The starting design is a nanobody that sits against a helical face of its target, a RelE/ParE family toxin from a type II toxin-antitoxin system of Eggerthellaceae.

Target: MGYTVNKSLRFECDYGDILAYLVDDLKSPRSALALINEMDRVIDFLETTPFANSVSTKPTLAKNEYREMTVKSYVVVYRVQESIVHLVRMFHQTQRYERFVMEWER

Starting nanobody: QWQLVESGGGLVQAGGSLRLSCTASGFTISSYRVGWYRQTAGNEREWVAFILPNGIKIYADSVKGRFTISRDNAKNTVYLQMNSLKPEDTAVYYCAAGTRKRRLTANGGDGYWGQGTPVTVSS

The predicted pose of the binder on its target:
Amino acid sequence: MGYTVNKSLRFECDYGDILAYLVDDLKSPRSALALINEMDRVIDFLETTPFANSVSTKPTLAKNEYREMTVKSYVVVYRVQESIVHLVRMFHQTQRYERFVMEWER
Amino acid sequence: QWQLVESGGGLVQAGGSLRLSCTASGFTISSYRVGWYRQTAGNEREWVAFILPNGIKIYADSVKGRFTISRDNAKNTVYLQMNSLKPEDTAVYYCAAGTRKRRLTANGGDGYWGQGTPVTVSS
Repeated sequence: MGYTVNKSLRFECDYGDILAYLVDDLKSPRSALALINEMDRVIDFLETTPFANSVSTKPTLAKNEYREMTVKSYVVVYRVQESIVHLVRMFHQTQRYERFVMEWER
Repeated sequence: QWQLVESGGGLVQAGGSLRLSCTASGFTISSYRVGWYRQTAGNEREWVAFILPNGIKIYADSVKGRFTISRDNAKNTVYLQMNSLKPEDTAVYYCAAGTRKRRLTANGGDGYWGQGTPVTVSS
């Protein structure tokens, strides 16, 4: 019993931008490596227990059944459809990101 | 059968350059994380550089600005260009490929490993 994790193009861009920021701007390759390893663990977890996190408490995200998973200081926004976990966006946990997620629903 | 083969190691004077190669067979190298590690006698392996499938490159502080990792997909090969070499860069250099399930860590990990290529930098 498992799920396939699918990364949207936008998620790949968000994740890549964060990694590039850690490496190039913050000069912190150790933080980038740590984030990669933790993301791997999160994806492994989502393949088996994607519903362990409740639906987002943010009204706009909850309305569309988005869920949130913390990865280091970042939040992964995802949604489960049938047996696929769709990773939609990734933000820093201090951002007010609910508006930006809705921009990609169209 | 998955294999990684390193080459290009040798003896070089301080300030010199070497280019290491890591050629993969049995899998497409660009689909995996690939990293270079180095190990001196009596010490743990330490990571040197990684290249991710999306092309992001990550370097250890000790080599940043001097070493460059790159990938040639047509040759299924990852390179480590080592410039401005110092005696403390003397080590056996290993290439490793990792997946989400067989992780590479800062000191090695459970990935697929080459046999190593020795590099000696003399003063």

Numbering is sequential along each chain. The binder's Trp47, Phe50, Leu52, Ile56 and Ile58 cover a nonpolar target patch including Leu19, Val23, Pro29, Leu33 and Ile36. Its Arg33, Arg100, Lys101 and Arg103 face the target's acidic Asp40, Asp44 and Glu47.

All interfaces here are computer models, and binding effects are predicted by scoring them, not measured. Each mutant is built on and compared with the incumbent, the best design so far. Replacements are always in the binder.

## Mutant 1

Problem: Tyr59 grazes target Pro29, and Leu104 grazes target Asn37. What does Y59W+L104K do?

Solution: Predicted affinity decreases. No reliable pose emerges, so contacts cannot explain the loss.

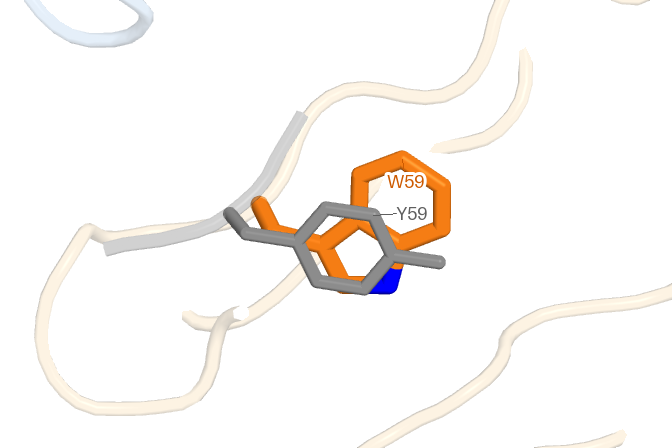
Y59W, with no target residue near enough to draw; close-ups show old side chains gray, new ones orange and target residues blue. Each close-up shows one of several predicted models, with close polar atoms joined by dashes; the description keeps to bonds found in a majority of the models.

## Mutant 2

Problem: Thr28 and Val34 in CDR1 lack steady target contacts. How does T28I+V34A fare?

Solution: It is predicted to bind worse, and its placement is uncertain. An indirect effect on loop shape is possible.

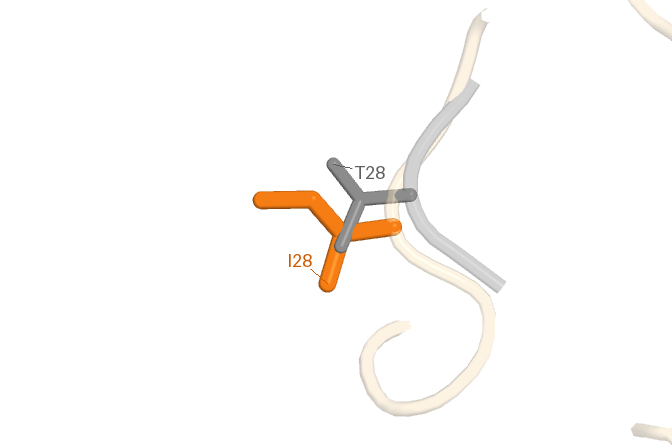
T28I, with no target residue near enough to draw.

## Mutant 3

Problem: Ile56 in CDR2 rests against target Gly16 and Leu19, while Ala106 in CDR3 brushes target Leu33. What follows from I56L+A106E?

Solution: Predicted affinity increases, making this the incumbent. Leu56 meets target Leu19, Ala20 and Val23, and Glu106 just reaches target Arg30. Better nonpolar fit or charge attraction could be responsible.

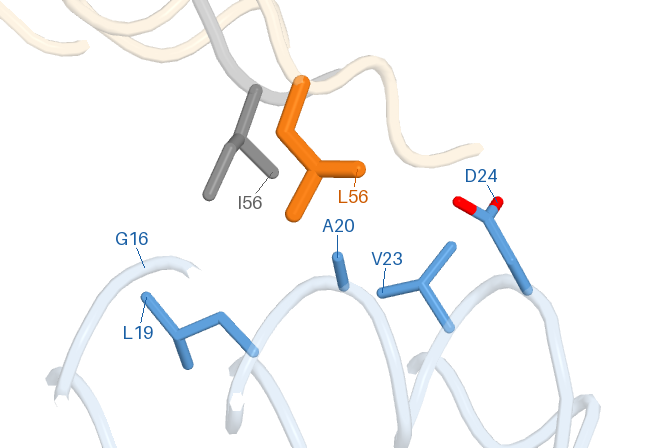
I56L beside target Gly16, Leu19, Ala20, Val23 and Asp24.

## Mutant 4

Problem: Leu56 covers target Leu19, Ala20 and Val23. Arg100 in CDR3 lies against target Asp40 and Ile43, with salt bridges to Asp44 and Glu47. What about L56D+R100H?

Solution: The pair is predicted to be very damaging, and yields no dependable pose. Burying aspartate's charge against nonpolar residues is a plausible cost.

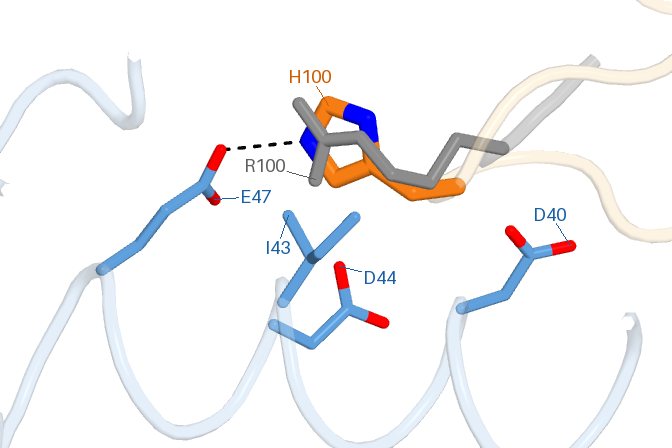
R100H beside target Asp40, Ile43, Asp44 and Glu47.

## Mutant 5

Problem: Arg33 in CDR1 now only skims target Ile36, Asn37 and Asp40, and Glu106 skims target Arg30. How does R33P+E106D compare?

Solution: It is far inferior by the score and cannot be placed reliably. Proline removes a positive charge and may distort the backbone.

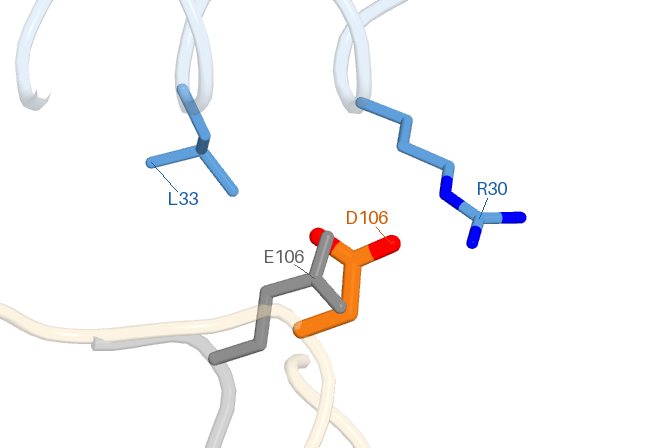
E106D beside target Arg30 and Leu33.

## Mutant 6

Problem: Ser31 in CDR1 has no steady partner, while Arg100 bridges to target Asp44 and Glu47. What does S31T+R100H do?

Solution: It is predicted to bind better and becomes the incumbent. Thr31 stays unengaged, whereas His100 fits against target Asp40, Ile43, Asp44 and Glu47, hydrogen-bonding to the last. The ring probably supplies the gain, which casts suspicion on Asp56 in mutant 4.

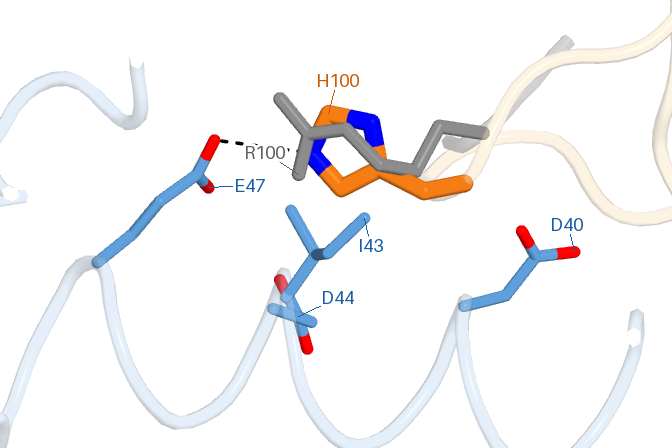
R100H among target Asp40, Ile43, Asp44 and Glu47.

## Mutant 7

Problem: In CDR2, Leu56 contacts target Leu19 and Ala20, and Ile58 contacts target Val23 and Pro29. How does L56F+I58L fare?

Solution: Predicted affinity decreases sharply. Phe56 keeps the same partners, Leu58 trades target Val23 for Ala32 and Leu33, and binder Arg33 leaves target Ile36. Both replacements are hydrophobic, so shape seems to matter.

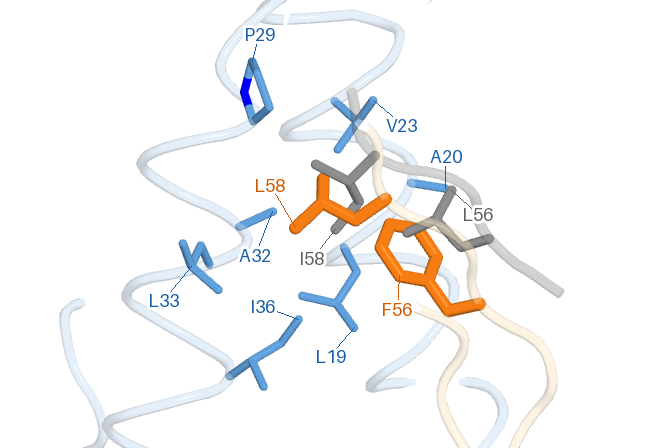
L56F+I58L beside target Leu19, Ala20, Val23, Pro29, Ala32 and Leu33.

## Mutant 8

Problem: Phe50 in CDR2 leans on target Leu33. Arg103 in CDR3 lies along target Asp40 and Arg41 and pairs with Asp44. What comes of F50Y+R103K?

Solution: This mutant is predicted to bind far worse, with no settled pose. The added hydroxyl may suit leucine poorly, or lysine may fail to mimic arginine's broad charged tip.

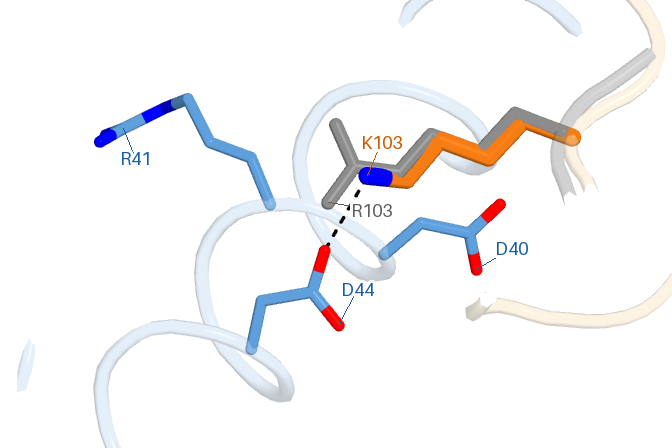
R103K beside target Asp40, Arg41 and Asp44.

## Mutant 9

Problem: Leu56 touches target Leu19 and Ala20, and Lys101 in CDR3 forms salt bridges with target Asp44 and Glu47. What about L56I+K101N?

Solution: A large decrease in predicted affinity follows, and the pose is uncertain. Isoleucine fits in the starting design, so losing lysine's charge is the likelier cause.

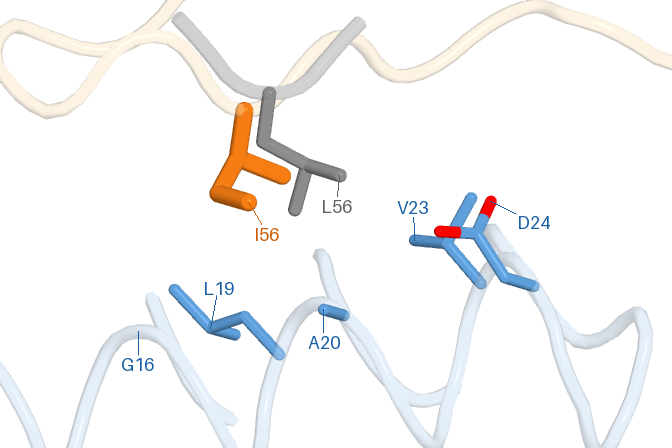
L56I beside target Gly16, Leu19, Ala20, Val23 and Asp24.

## Mutant 10

Problem: Phe50 covers target Leu33, and Leu56 covers target Leu19 and Ala20. What does F50L+L56G do?

Solution: It is predicted to be severely damaging. Leu50 only grazes target Leu33 and Ile36, and Gly56 holds no steady contact. New contacts elsewhere apparently cannot repay the lost nonpolar packing.

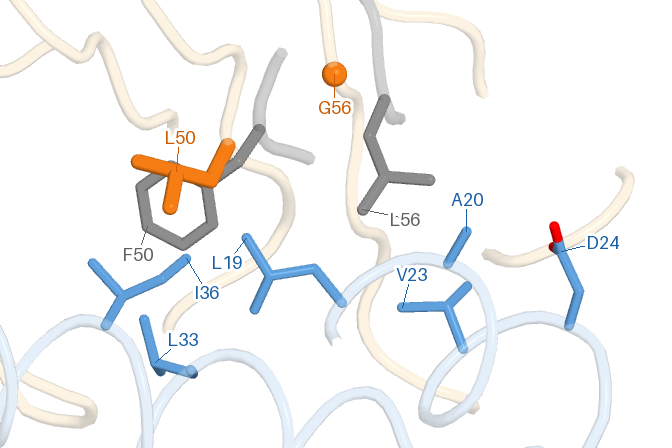
F50L+L56G beside target Leu19, Ala20, Val23, Leu33 and Ile36.

## Mutant 11

Problem: In the incumbent, Thr31 is unengaged and Glu106 forms a salt bridge with target Arg30. How does T31S+E106A compare?

Solution: By the score, it is inferior. Neither restored residue contacts the target steadily, so the missing bridge is the likely reason.

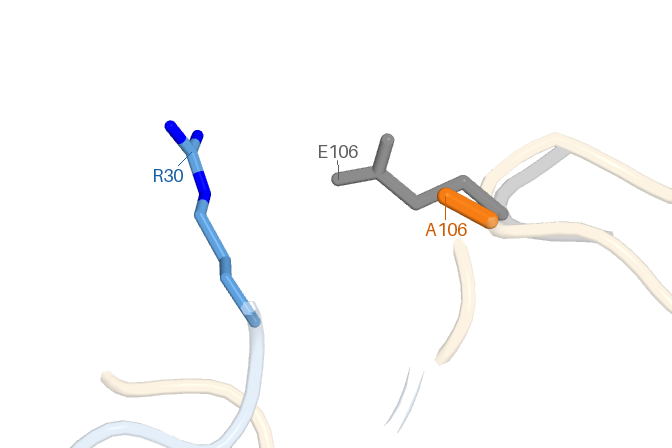
E106A beside target Arg30.

## Mutant 12

Problem: Val34 has no steady target partner, and Glu106 pairs with target Arg30. What follows from V34M+E106P?

Solution: Predicted affinity decreases. Met34 gains no partner, and Pro106 merely brushes target Asn37. Lost charge pairing or a constrained loop could contribute.

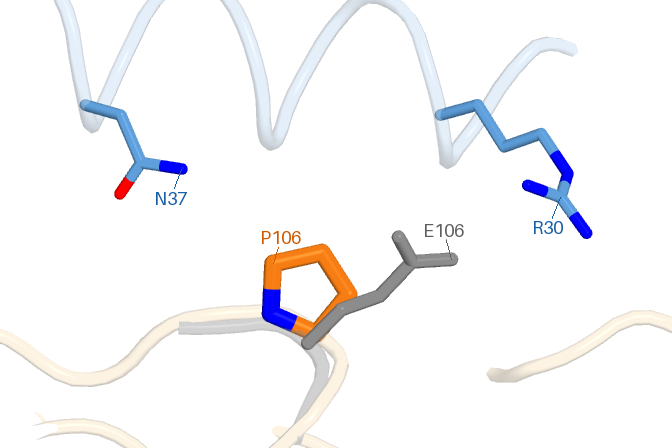
E106P beside target Arg30 and Asn37.

## Mutant 13

Problem: Arg103 bridges to target Asp44, and Glu106 to target Arg30. How does R103Y+E106Y fare?

Solution: It is predicted to bind much worse. No trustworthy pose results, perhaps because neutral rings can sustain neither salt bridge.

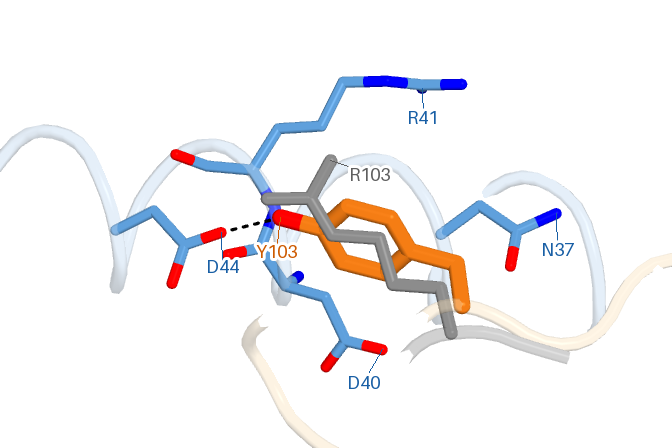
R103Y beside target Asn37, Asp40, Arg41 and Asp44.

## Mutant 14

Problem: Arg33 rests on target Ile36 and bridges to Asp40, which the binder's Thr99 in CDR3 lightly touches. What does R33H+T99N do?

Solution: The pair is predicted to be tolerated, scoring about the same, and the incumbent stays. His33 keeps target Ile36 and hydrogen-bonds to Asp40, possibly compensating for the bridge. Asn99 remains peripheral.

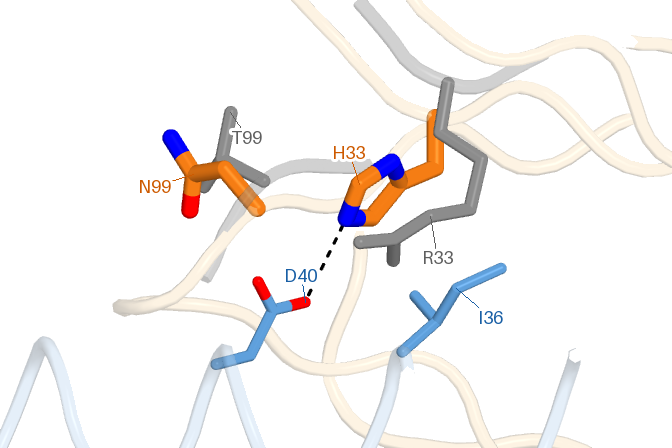
R33H+T99N beside target Ile36 and Asp40.

## Mutant 15

Problem: Phe50 contacts target Leu33, and Glu106 pairs with target Arg30. What about F50Y+E106Q?

Solution: It is inferior by the score. Tyr50 retains target Leu33, but neutral Gln106 has no steady partner. Losing the charge may explain this, though the hydroxyl could also cost something.

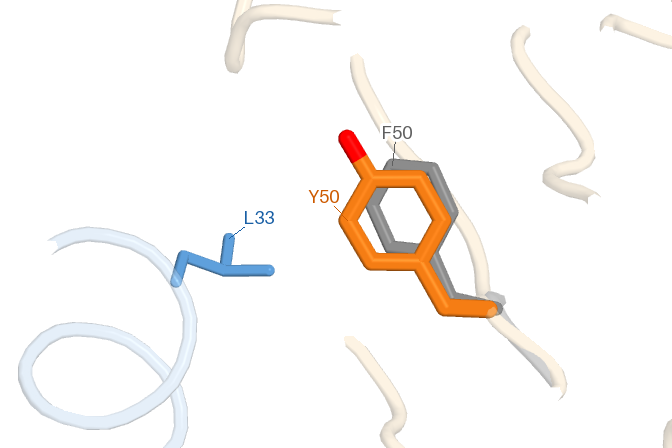
F50Y beside target Leu33.

## Mutant 16

Problem: Thr99 skims target Asp40, while Glu106 bridges to target Arg30. How does T99V+E106Y compare?

Solution: Predicted affinity decreases greatly, and placement is unreliable. Mutant 13 shares Tyr106, suggesting that a bulky ring fits poorly there.

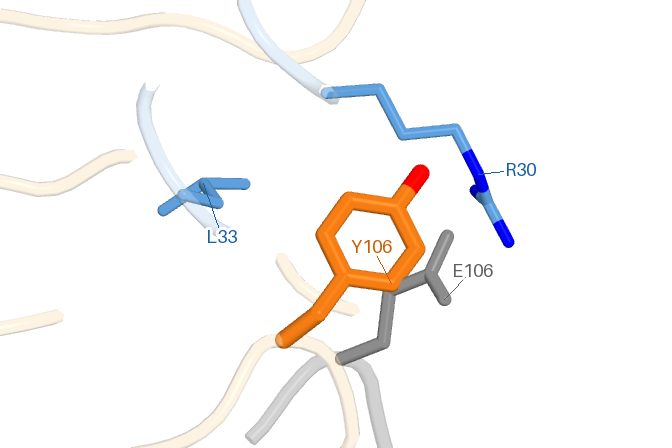
E106Y beside target Arg30 and Leu33.

## Mutant 17

Problem: In CDR3, Thr99 grazes target Asp40 and Leu104 grazes target Asn37. What comes of T99N+L104V?

Solution: The pair is predicted to be advantageous and is kept. Asn99 still grazes target Asp40, and Val104 has no steady contact. Elsewhere, binder Ile58 and Glu106 gain packing against target Leu33, and binder Thr105 against target Asn37. Binder Lys64 no longer sits near the like-charged target Lys27. The loop may resettle enough to outweigh the loss of Glu106's bridge to target Arg30.

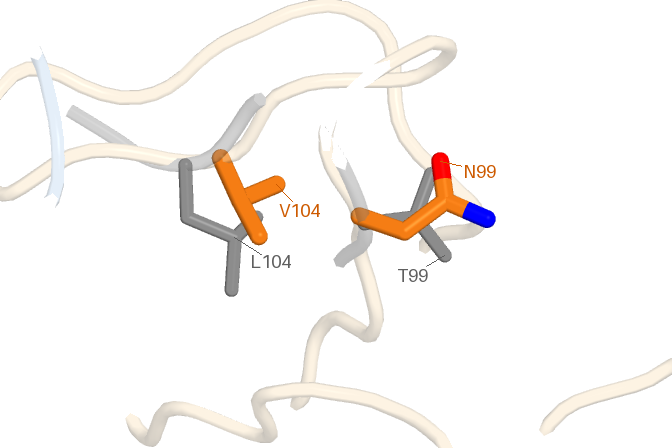
T99N+L104V, with no target residue near enough to draw.

## What the predictions favor

The best design is mutant 17, carrying S31T+I56L+T99N+R100H+L104V+A106E. It has a confidently modelled interface and is predicted to bind far better than the start.

Final nanobody: QWQLVESGGGLVQAGGSLRLSCTASGFTISTYRVGWYRQTAGNEREWVAFILPNGLKIYADSVKGRFTISRDNAKNTVYLQMNSLKPEDTAVYYCAAGNHKRRVTENGGDGYWGQGTPVTVSS

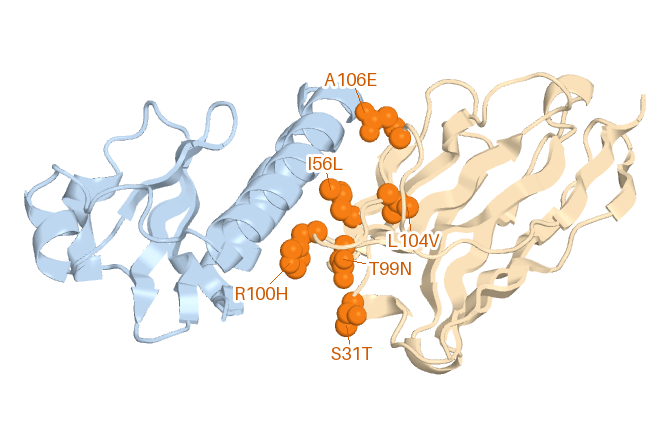
The final complex, with the target pale blue, the binder pale orange and side chains that differ from the start as orange spheres.

Because replacements come in pairs, preferences at single positions are inferences. Against the target's nonpolar patch, the predictions favor closely fitting hydrophobic side chains: the binder's Phe50, Leu56 and Ile58, alongside the unvaried Trp47 and Leu52.

Against the acidic patch, they favor positive Lys101 and Arg103, a hydrogen-bonding His100, and arginine or histidine at binder position 33. Glutamate is preferred at binder position 106, where it ends up against target Leu33 and hydrogen-bonded to Asn37.

In the binder, the predictions argue against charge, glycine or aromatic bulk at 56, a smaller side chain or added hydroxyl at 50, neutral residues at 101 and 103, proline at 33 or 106, and tyrosine at 106.